A glutamate lies among the mostly nonpolar side chains of one surface on a peptidyl-prolyl cis-trans isomerase from Bacteroidota. That surface is the target of the nanobody studied here. All structures and effects on binding are computed estimates, untested by experiment.

Target sequence: MITTASGLQYKTLKEGTGDKAKSGDEVFIHETMSYRNDSLLFDSRTLPTPVKVLIGGNQAIKGVDEGLRGMQQGEIRKMIVPPALSKRSGNPTFPHPDSVLVYEVELIEIVK

Starting nanobody: DVQLQESGGGSVQAGGSLTLSCTASGLIFSIYNMGWYRQAPGKERELIATIGFDGLIWYKDSVQGRFIITRDNTGDNTKSTVTLQMNRLKPEDTAVYYCNTKDRKTKKQTWGQGTRVTVSS

Numbering is sequential along each chain, not an antibody scheme. The glutamate is target E31. Mutations are always in the binder, and each candidate is built on and compared with the best design so far.

## Candidate 1

Problem: In CDR2, F53 rests on target P95, and L56 on target E31 and V51. Do F53M and L56I improve the fit?

Solution: No, predicted binding is about the same. M53 reaches target F94 and P95, with a backbone hydrogen bond to T93, while I56 lies against target F42 and V51. One nonpolar pair seems to substitute for another. The starting design stays.

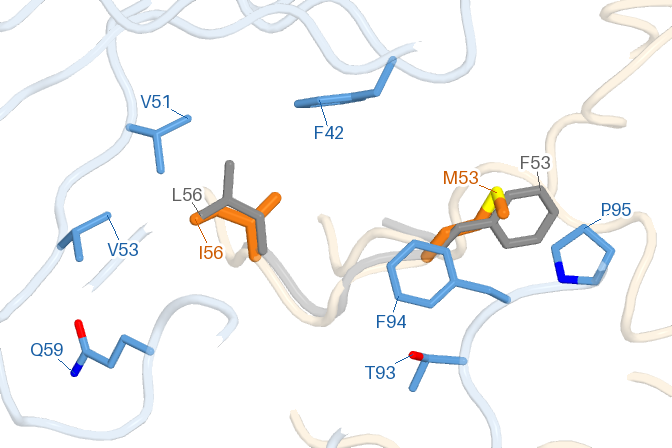
F53M and L56I near target F42, V51, F94 and P95, with old side chains gray, new ones orange and target residues blue. These views use one predicted model apiece and draw its polar contacts as dashes; the description keeps to bonds found in a majority of the models.

## Candidate 2

Problem: Suppose F53, against target P95, is changed through F53Y alone. Would that be an upgrade?

Solution: No, a large predicted downgrade. Tyrosine adds only a hydroxyl, yet no reliable complex emerges, so no contacts explain the loss.

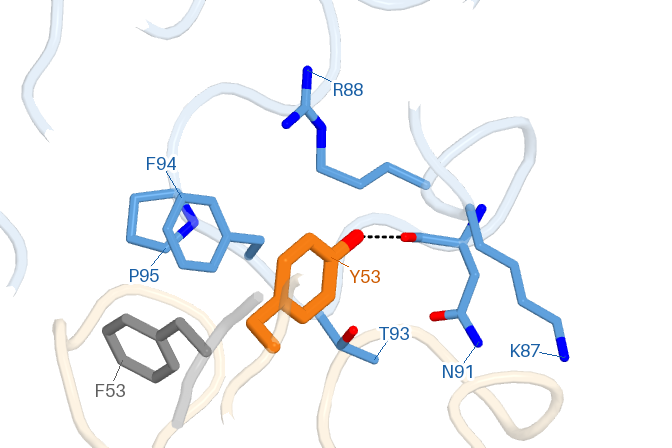
F53Y near target T93, F94 and P95.

## Candidate 3

Problem: CDR2's D54 hydrogen-bonds to target Y103 and touches target M33 and F94, close to the like-charged E31. L56 contacts target E31 and V51. Are D54Y and L56I expected to increase affinity?

Solution: No, a large decrease is expected, with no dependable model of the complex. L56I was tolerated in candidate 1, so suspicion falls on the bulky ring replacing aspartate.

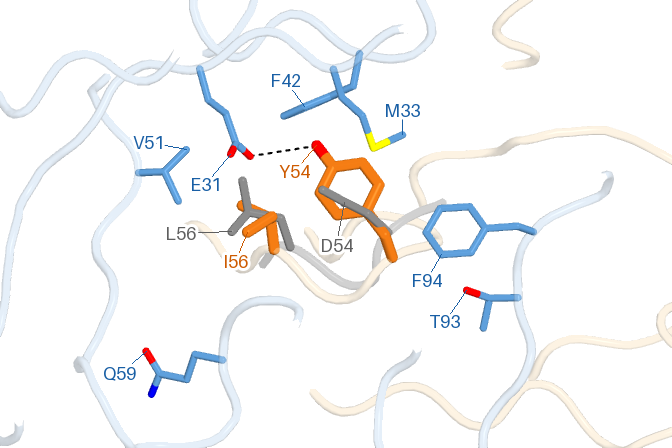
D54Y and L56I near target E31, M33, V51 and F94.

## Candidate 4

Problem: F53 touches target P95, and D54 bonds to target Y103. Quick question: do F53L and D54T make the nanobody bind better?

Solution: No, it is predicted to bind far worse, and its placement is uncertain. Threonine removes the charge beside target E31 but may miss the hydrogen bond. Neither mutation is isolated.

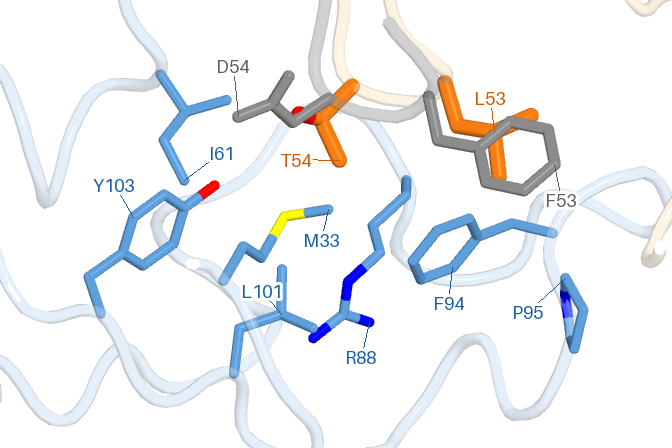
D54T and F53L near target M33, F94, P95 and Y103.

## Candidate 5

Problem: CDR1's F29 and Y32 have no steady target contact, F53 meets target P95, and CDR2's I57 grazes target V51 and K52. What do F29L, Y32L, F53L and I57Y do to the interaction?

Solution: They loosen it greatly in the prediction. Without a trustworthy complex, the cause cannot be assigned, though F53L also featured in the previous loss.

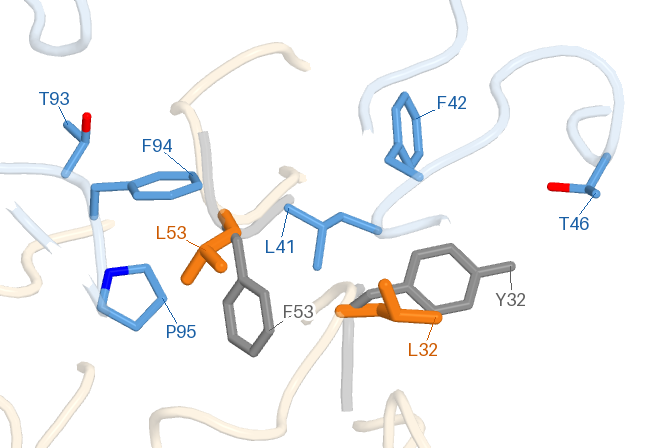
F53L and Y32L near target L41, F42, F94 and P95.

## Candidate 6

Problem: D54 sits between target M33, F94 and its hydrogen-bond partner Y103. Does D54E leave binding unchanged?

Solution: No, predicted binding falls sharply, and no reliable complex forms. The charge is the same and the side chain just one carbon longer, which suggests that this spot needs aspartate's exact reach.

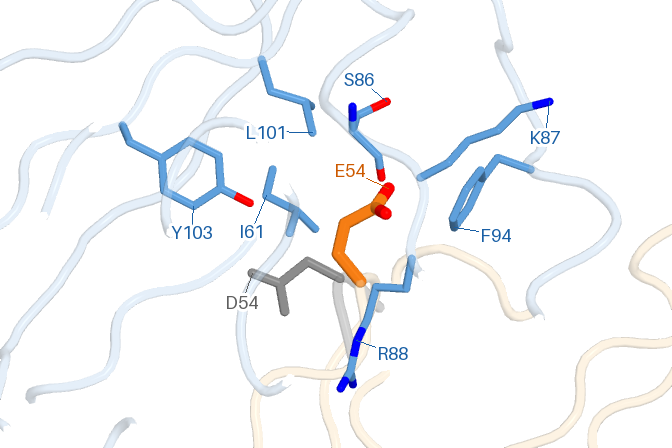
D54E near target R88, F94 and Y103.

## Candidate 7

Problem: CDR1's N33 lies against target F42, while I57 brushes target V51 and K52. Do N33M and I57V improve complementarity?

Solution: Yes, predicted binding improves. Binder M33 keeps the contact with target F42, V57 skims target V51, and binder T50 now meets target L47. Methionine probably suits an aromatic ring better than a polar amide does, although the mutations are not separated. Both carry forward.

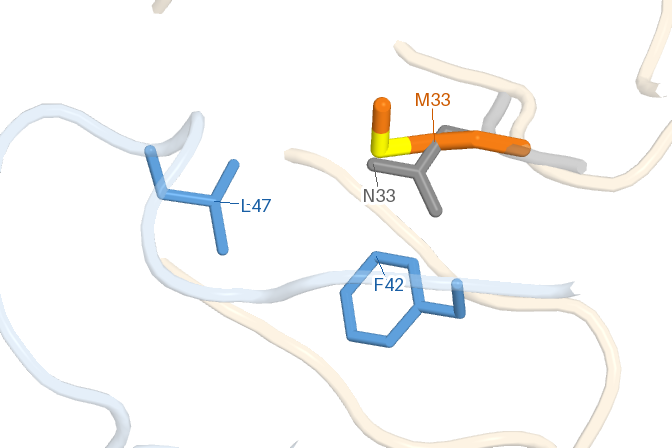
N33M near target F42 and L47.

## Candidate 8

Problem: F29 remains free of steady contact. Y32 now touches target F42, and F53 target M33, L41, F94 and P95. CDR3's R104 rests on target L41 and bonds to target S39. Would F29I, Y32L, F53Y and R104K be an upgrade?

Solution: No, the prediction is more of a wash. I29 stays uninvolved, L32 adds target L41, and Y53 keeps its predecessor's contacts while hydrogen-bonding to target Y35. K104 loses the S39 bond, and T50 leaves target L47. Gains may offset losses. Given candidate 2, tyrosine's effect at 53 apparently depends on its surroundings. Candidate 7 stays.

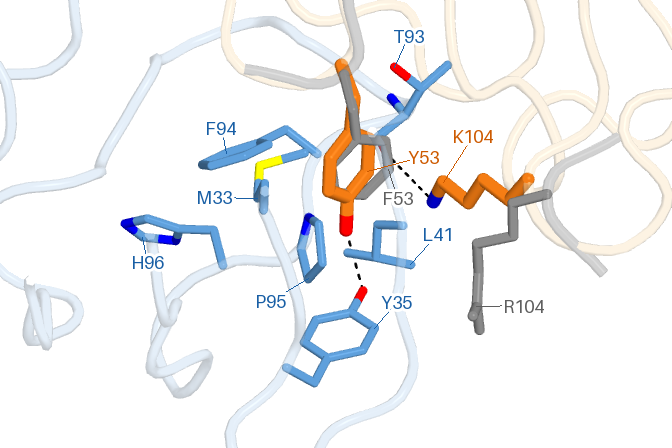
F53Y and R104K near target M33, Y35, L41 and P95.

## Candidate 9

Problem: CDR1's I31 makes no lasting contact with the target. Is I31L expected to increase affinity?

Solution: No, little change is expected. L31 also makes no lasting contact, so this conservative swap probably goes unfelt and is not kept.

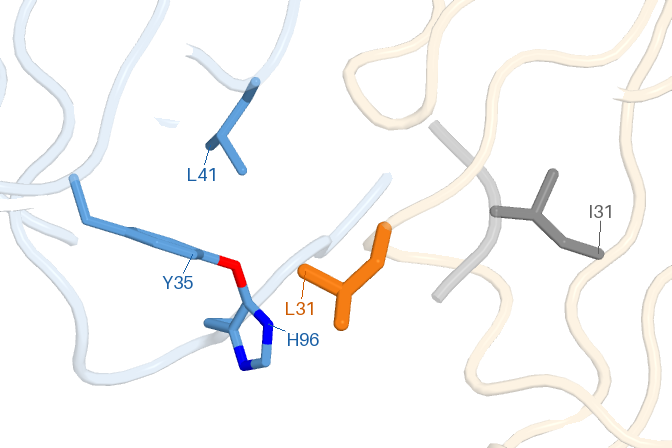
I31L with target Y35, L41 and H96.

## Candidate 10

Problem: F29 has no steady partner, Y32 touches target F42, and D54 bonds to target Y103. CDR2's W58 covers target L47, P48 and V51 and hydrogen-bonds to T49. Do F29Y, Y32W, D54V and W58F make the nanobody bind better?

Solution: No, modelled binding is far worse, with no credible placement. Valine and phenylalanine lack the side-chain hydrogen-bonding groups of D54 and W58, a plausible but unisolated cause.

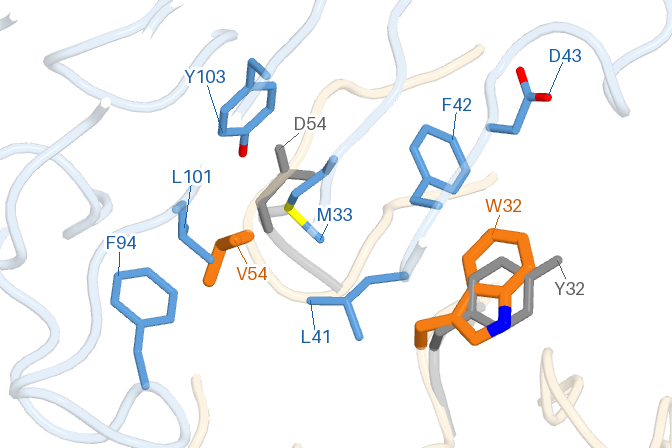
D54V and Y32W near target M33, F42 and Y103.

## Candidate 11

Problem: F53 lies against target M33, L41, F94 and P95. What does F53I do to the interaction?

Solution: It tightens the predicted interaction. I53 keeps target M33, L41 and P95 and gains a backbone hydrogen bond to target N91, while binder N73 reaches target G90. The compact, branched side chain may let the loop settle closer. F53I carries forward.

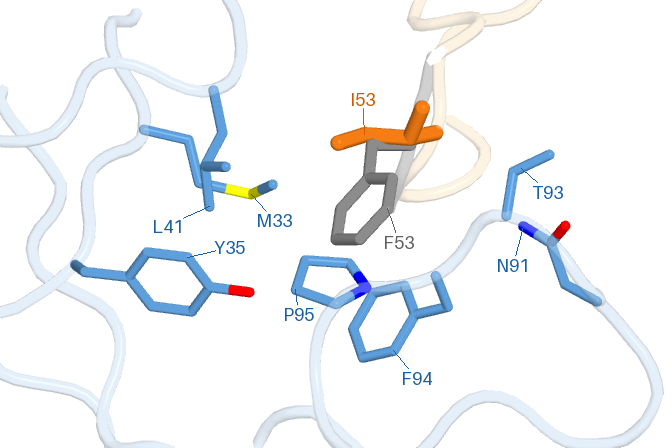
F53I near target M33, L41, N91 and P95.

## Candidate 12

Problem: Y32 touches target F42, CDR2's T50 target L47, and I53 target M33, L41 and P95. D54 bonds to target Y103. Do Y32S, T50L, I53Y and D54Y leave binding unchanged?

Solution: No, predicted binding drops steeply, leaving no dependable contacts to inspect. Replacing D54 again accompanies a large loss, though the other mutations may contribute.

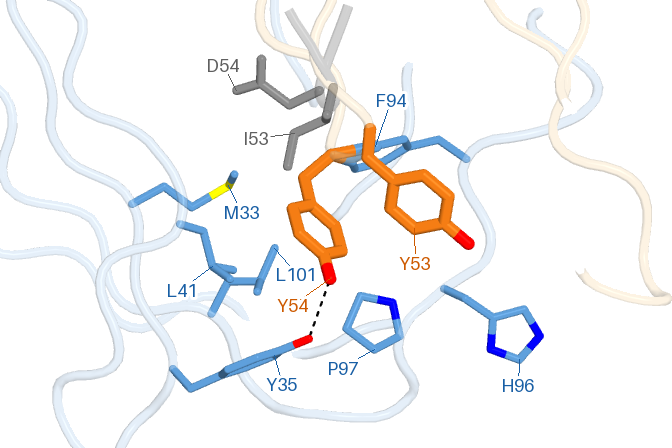
D54Y and I53Y near target M33, Y35, L41 and F94.

## Candidate 13

Problem: Y32 rests on target F42, which CDR2's G52 scarcely reaches. V57 grazes target V51 and K52, and R104 lies on target L41. Do Y32V, G52L, V57I and R104F improve the fit?

Solution: Yes, modelled binding improves. L52 packs against target F42 and L47, V32 keeps target F42, F104 keeps target L41, and I57 remains marginal. I53 gains target F94, and L56 trades target E31 for V53 and Q59. T50 loses target L47, and D54 loses target M33. Fuller nonpolar cover of the target's L41, F42 and L47 probably helps, but the credit is shared. All four carry forward.

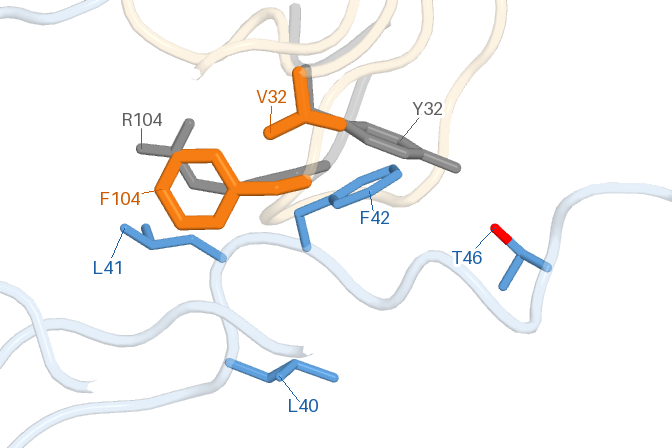
R104F and Y32V near target L40, L41, F42 and T46.

## Candidate 14

Problem: CDR1's I28 leans on target T93. Suppose I28V is swapped in. Is that an upgrade?

Solution: No, it is predicted to make little difference. The shorter valine has no steady contact, suggesting that this one contributes little. Candidate 13 stays.

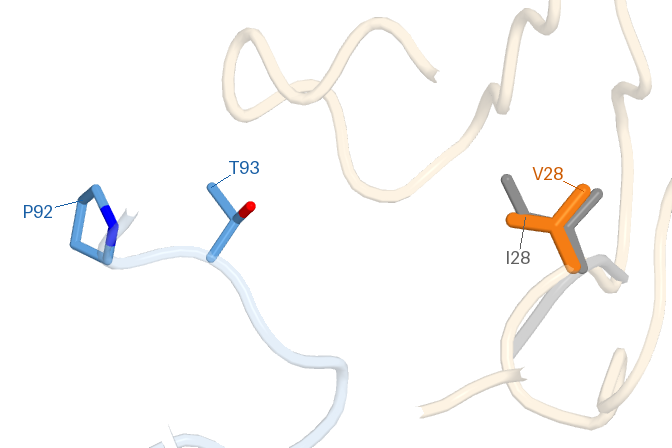
I28V near target P92 and T93.

## Candidate 15

Problem: CDR2's G55 only brushes target Q59. Is G55D expected to increase affinity?

Solution: No, essentially no change is expected, and it is not kept. D55 forms a salt bridge with target R88, but the cost of shedding water from both charges may cancel the gain.

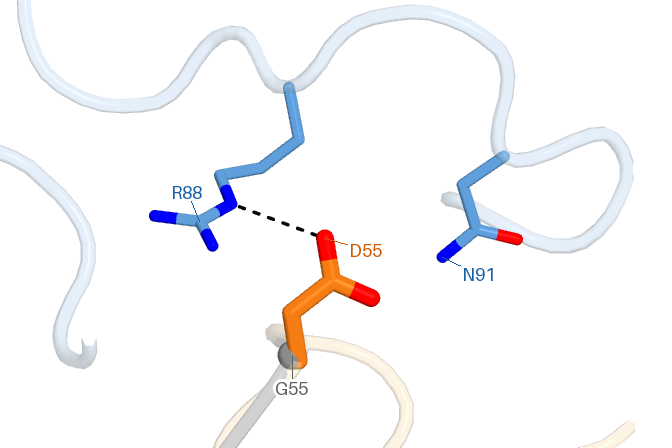
G55D near target R88 and N91.

## Candidate 16

Problem: I53 contacts target M33 and F94. W58 lies on target L47 and P48 and bonds to T49. Do I53S and W58L make the nanobody bind better?

Solution: No, it is predicted to bind far worse, and it shifts position. S53 keeps only target F94, while L58 loses the hydrogen bonds and merely skims target L47 and V51. F104 gains target F42, and L56 loses target Q59. Shrinking two anchors likely removes too much packing.

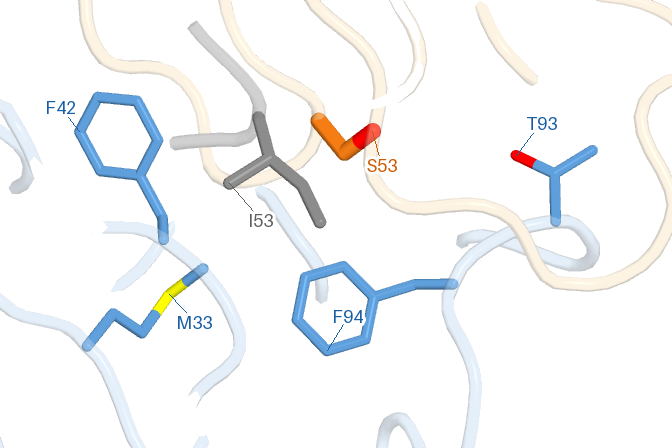
I53S near target M33, F42, T93 and F94.

## Candidate 17

Problem: I57 makes glancing contact with target V51 and K52. What does I57H do to the interaction?

Solution: It loosens the predicted interaction. H57 grazes the same residues, so contacts do not explain the decline. Branched isoleucine or valine may better support the nanobody's own structure here.

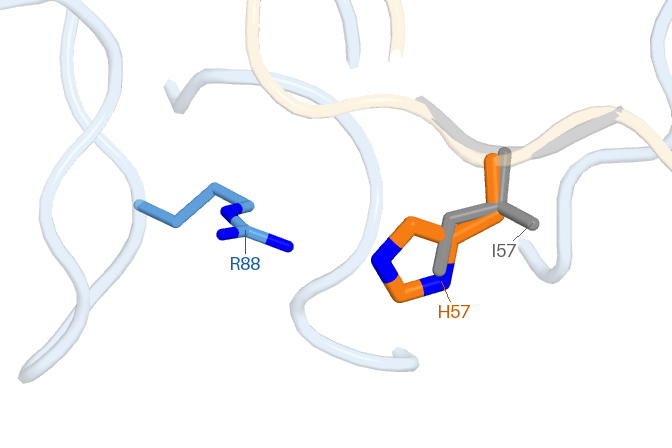
I57H with target R88.

## Candidate 18

Problem: CDR1's S30 has no steady partner, and I53 touches target M33 and F94. Do S30T and I53M leave binding unchanged?

Solution: Yes, roughly unchanged in the prediction. T30 stays uninvolved, M53 adds target P95, and D54 regains target F94. Methionine seems a comparable nonpolar filler. Candidate 13 stays.

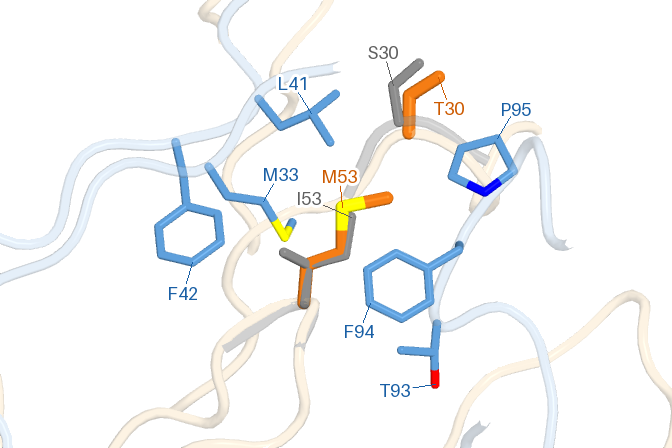
I53M and S30T with target M33, F94 and P95.

## Candidate 19

Problem: F29 skims target P92, T93 and P95. L52 contacts target F42 and L47, I53 target M33 and F94, and L56 target V51, V53, Q59 and A60. Do F29L, L52W, I53F and L56K improve complementarity?

Solution: No, predicted binding worsens greatly, and the nanobody shifts. W52 keeps only target F42, F53 only target M33, and L29 has no steady contact. V32 leaves target F42. K56 forms a salt bridge with target E31 but abandons leucine's partners. The lost packing probably outweighs the new charge pair.

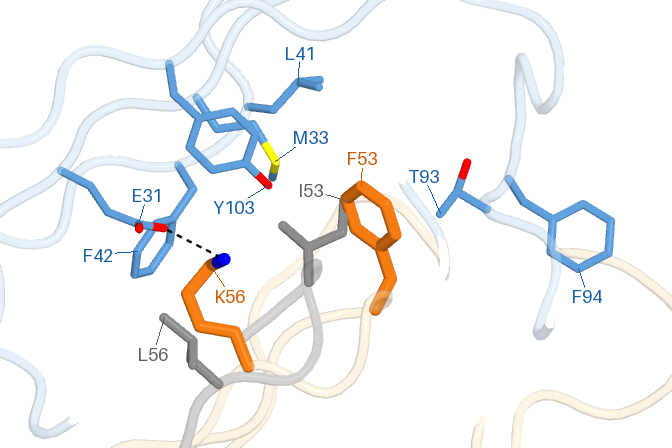
L56K and I53F near target E31, M33, F94 and Y103.

## What the target favors

Candidate 13 is the best overall, with a confidently modelled interface and far better predicted binding than the start. It carries Y32V, N33M, G52L, F53I and R104F, with position 57 back at isoleucine.

Final nanobody: DVQLQESGGGSVQAGGSLTLSCTASGLIFSIVMMGWYRQAPGKERELIATILIDGLIWYKDSVQGRFIITRDNTGDNTKSTVTLQMNRLKPEDTAVYYCNTKDFKTKKQTWGQGTRVTVSS

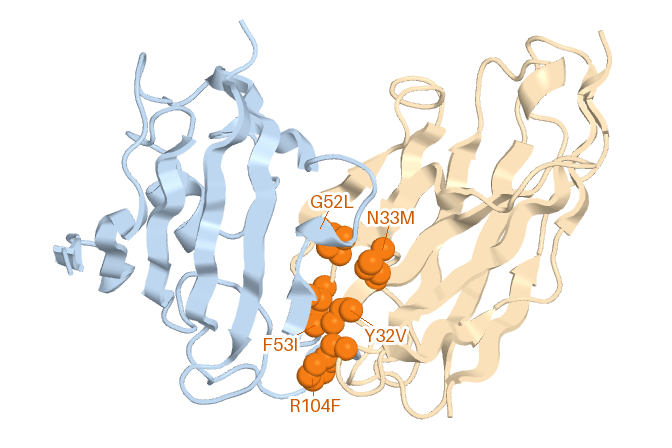
The whole final complex, with the target pale blue, the binder pale orange and side chains that differ from the start as orange spheres.

The predictions favor nonpolar cover of target L41, F42 and L47, supplied by binder V32, M33, L52 and F104, though these arrived in groups. At binder 53 they favor isoleucine against target M33 and F94, with methionine comparable and tyrosine unreliable. Binder L56 covers target V51, V53, Q59 and A60, and framework L47 rests on target P48.

They also favor keeping two hydrogen-bonding residues. Binder D54 bonds to target Y103, and every candidate replacing it fares far worse, despite the nearby E31. Binder W58 combines packing with bonds to target T49, although its replacements were never tried alone.

The models argue against lengthening D54, placing histidine at 57, shrinking 53 and 58 together, or trading nonpolar packing for a salt bridge. Conservative swaps at binder 28, 30 and 31 offer little predicted gain.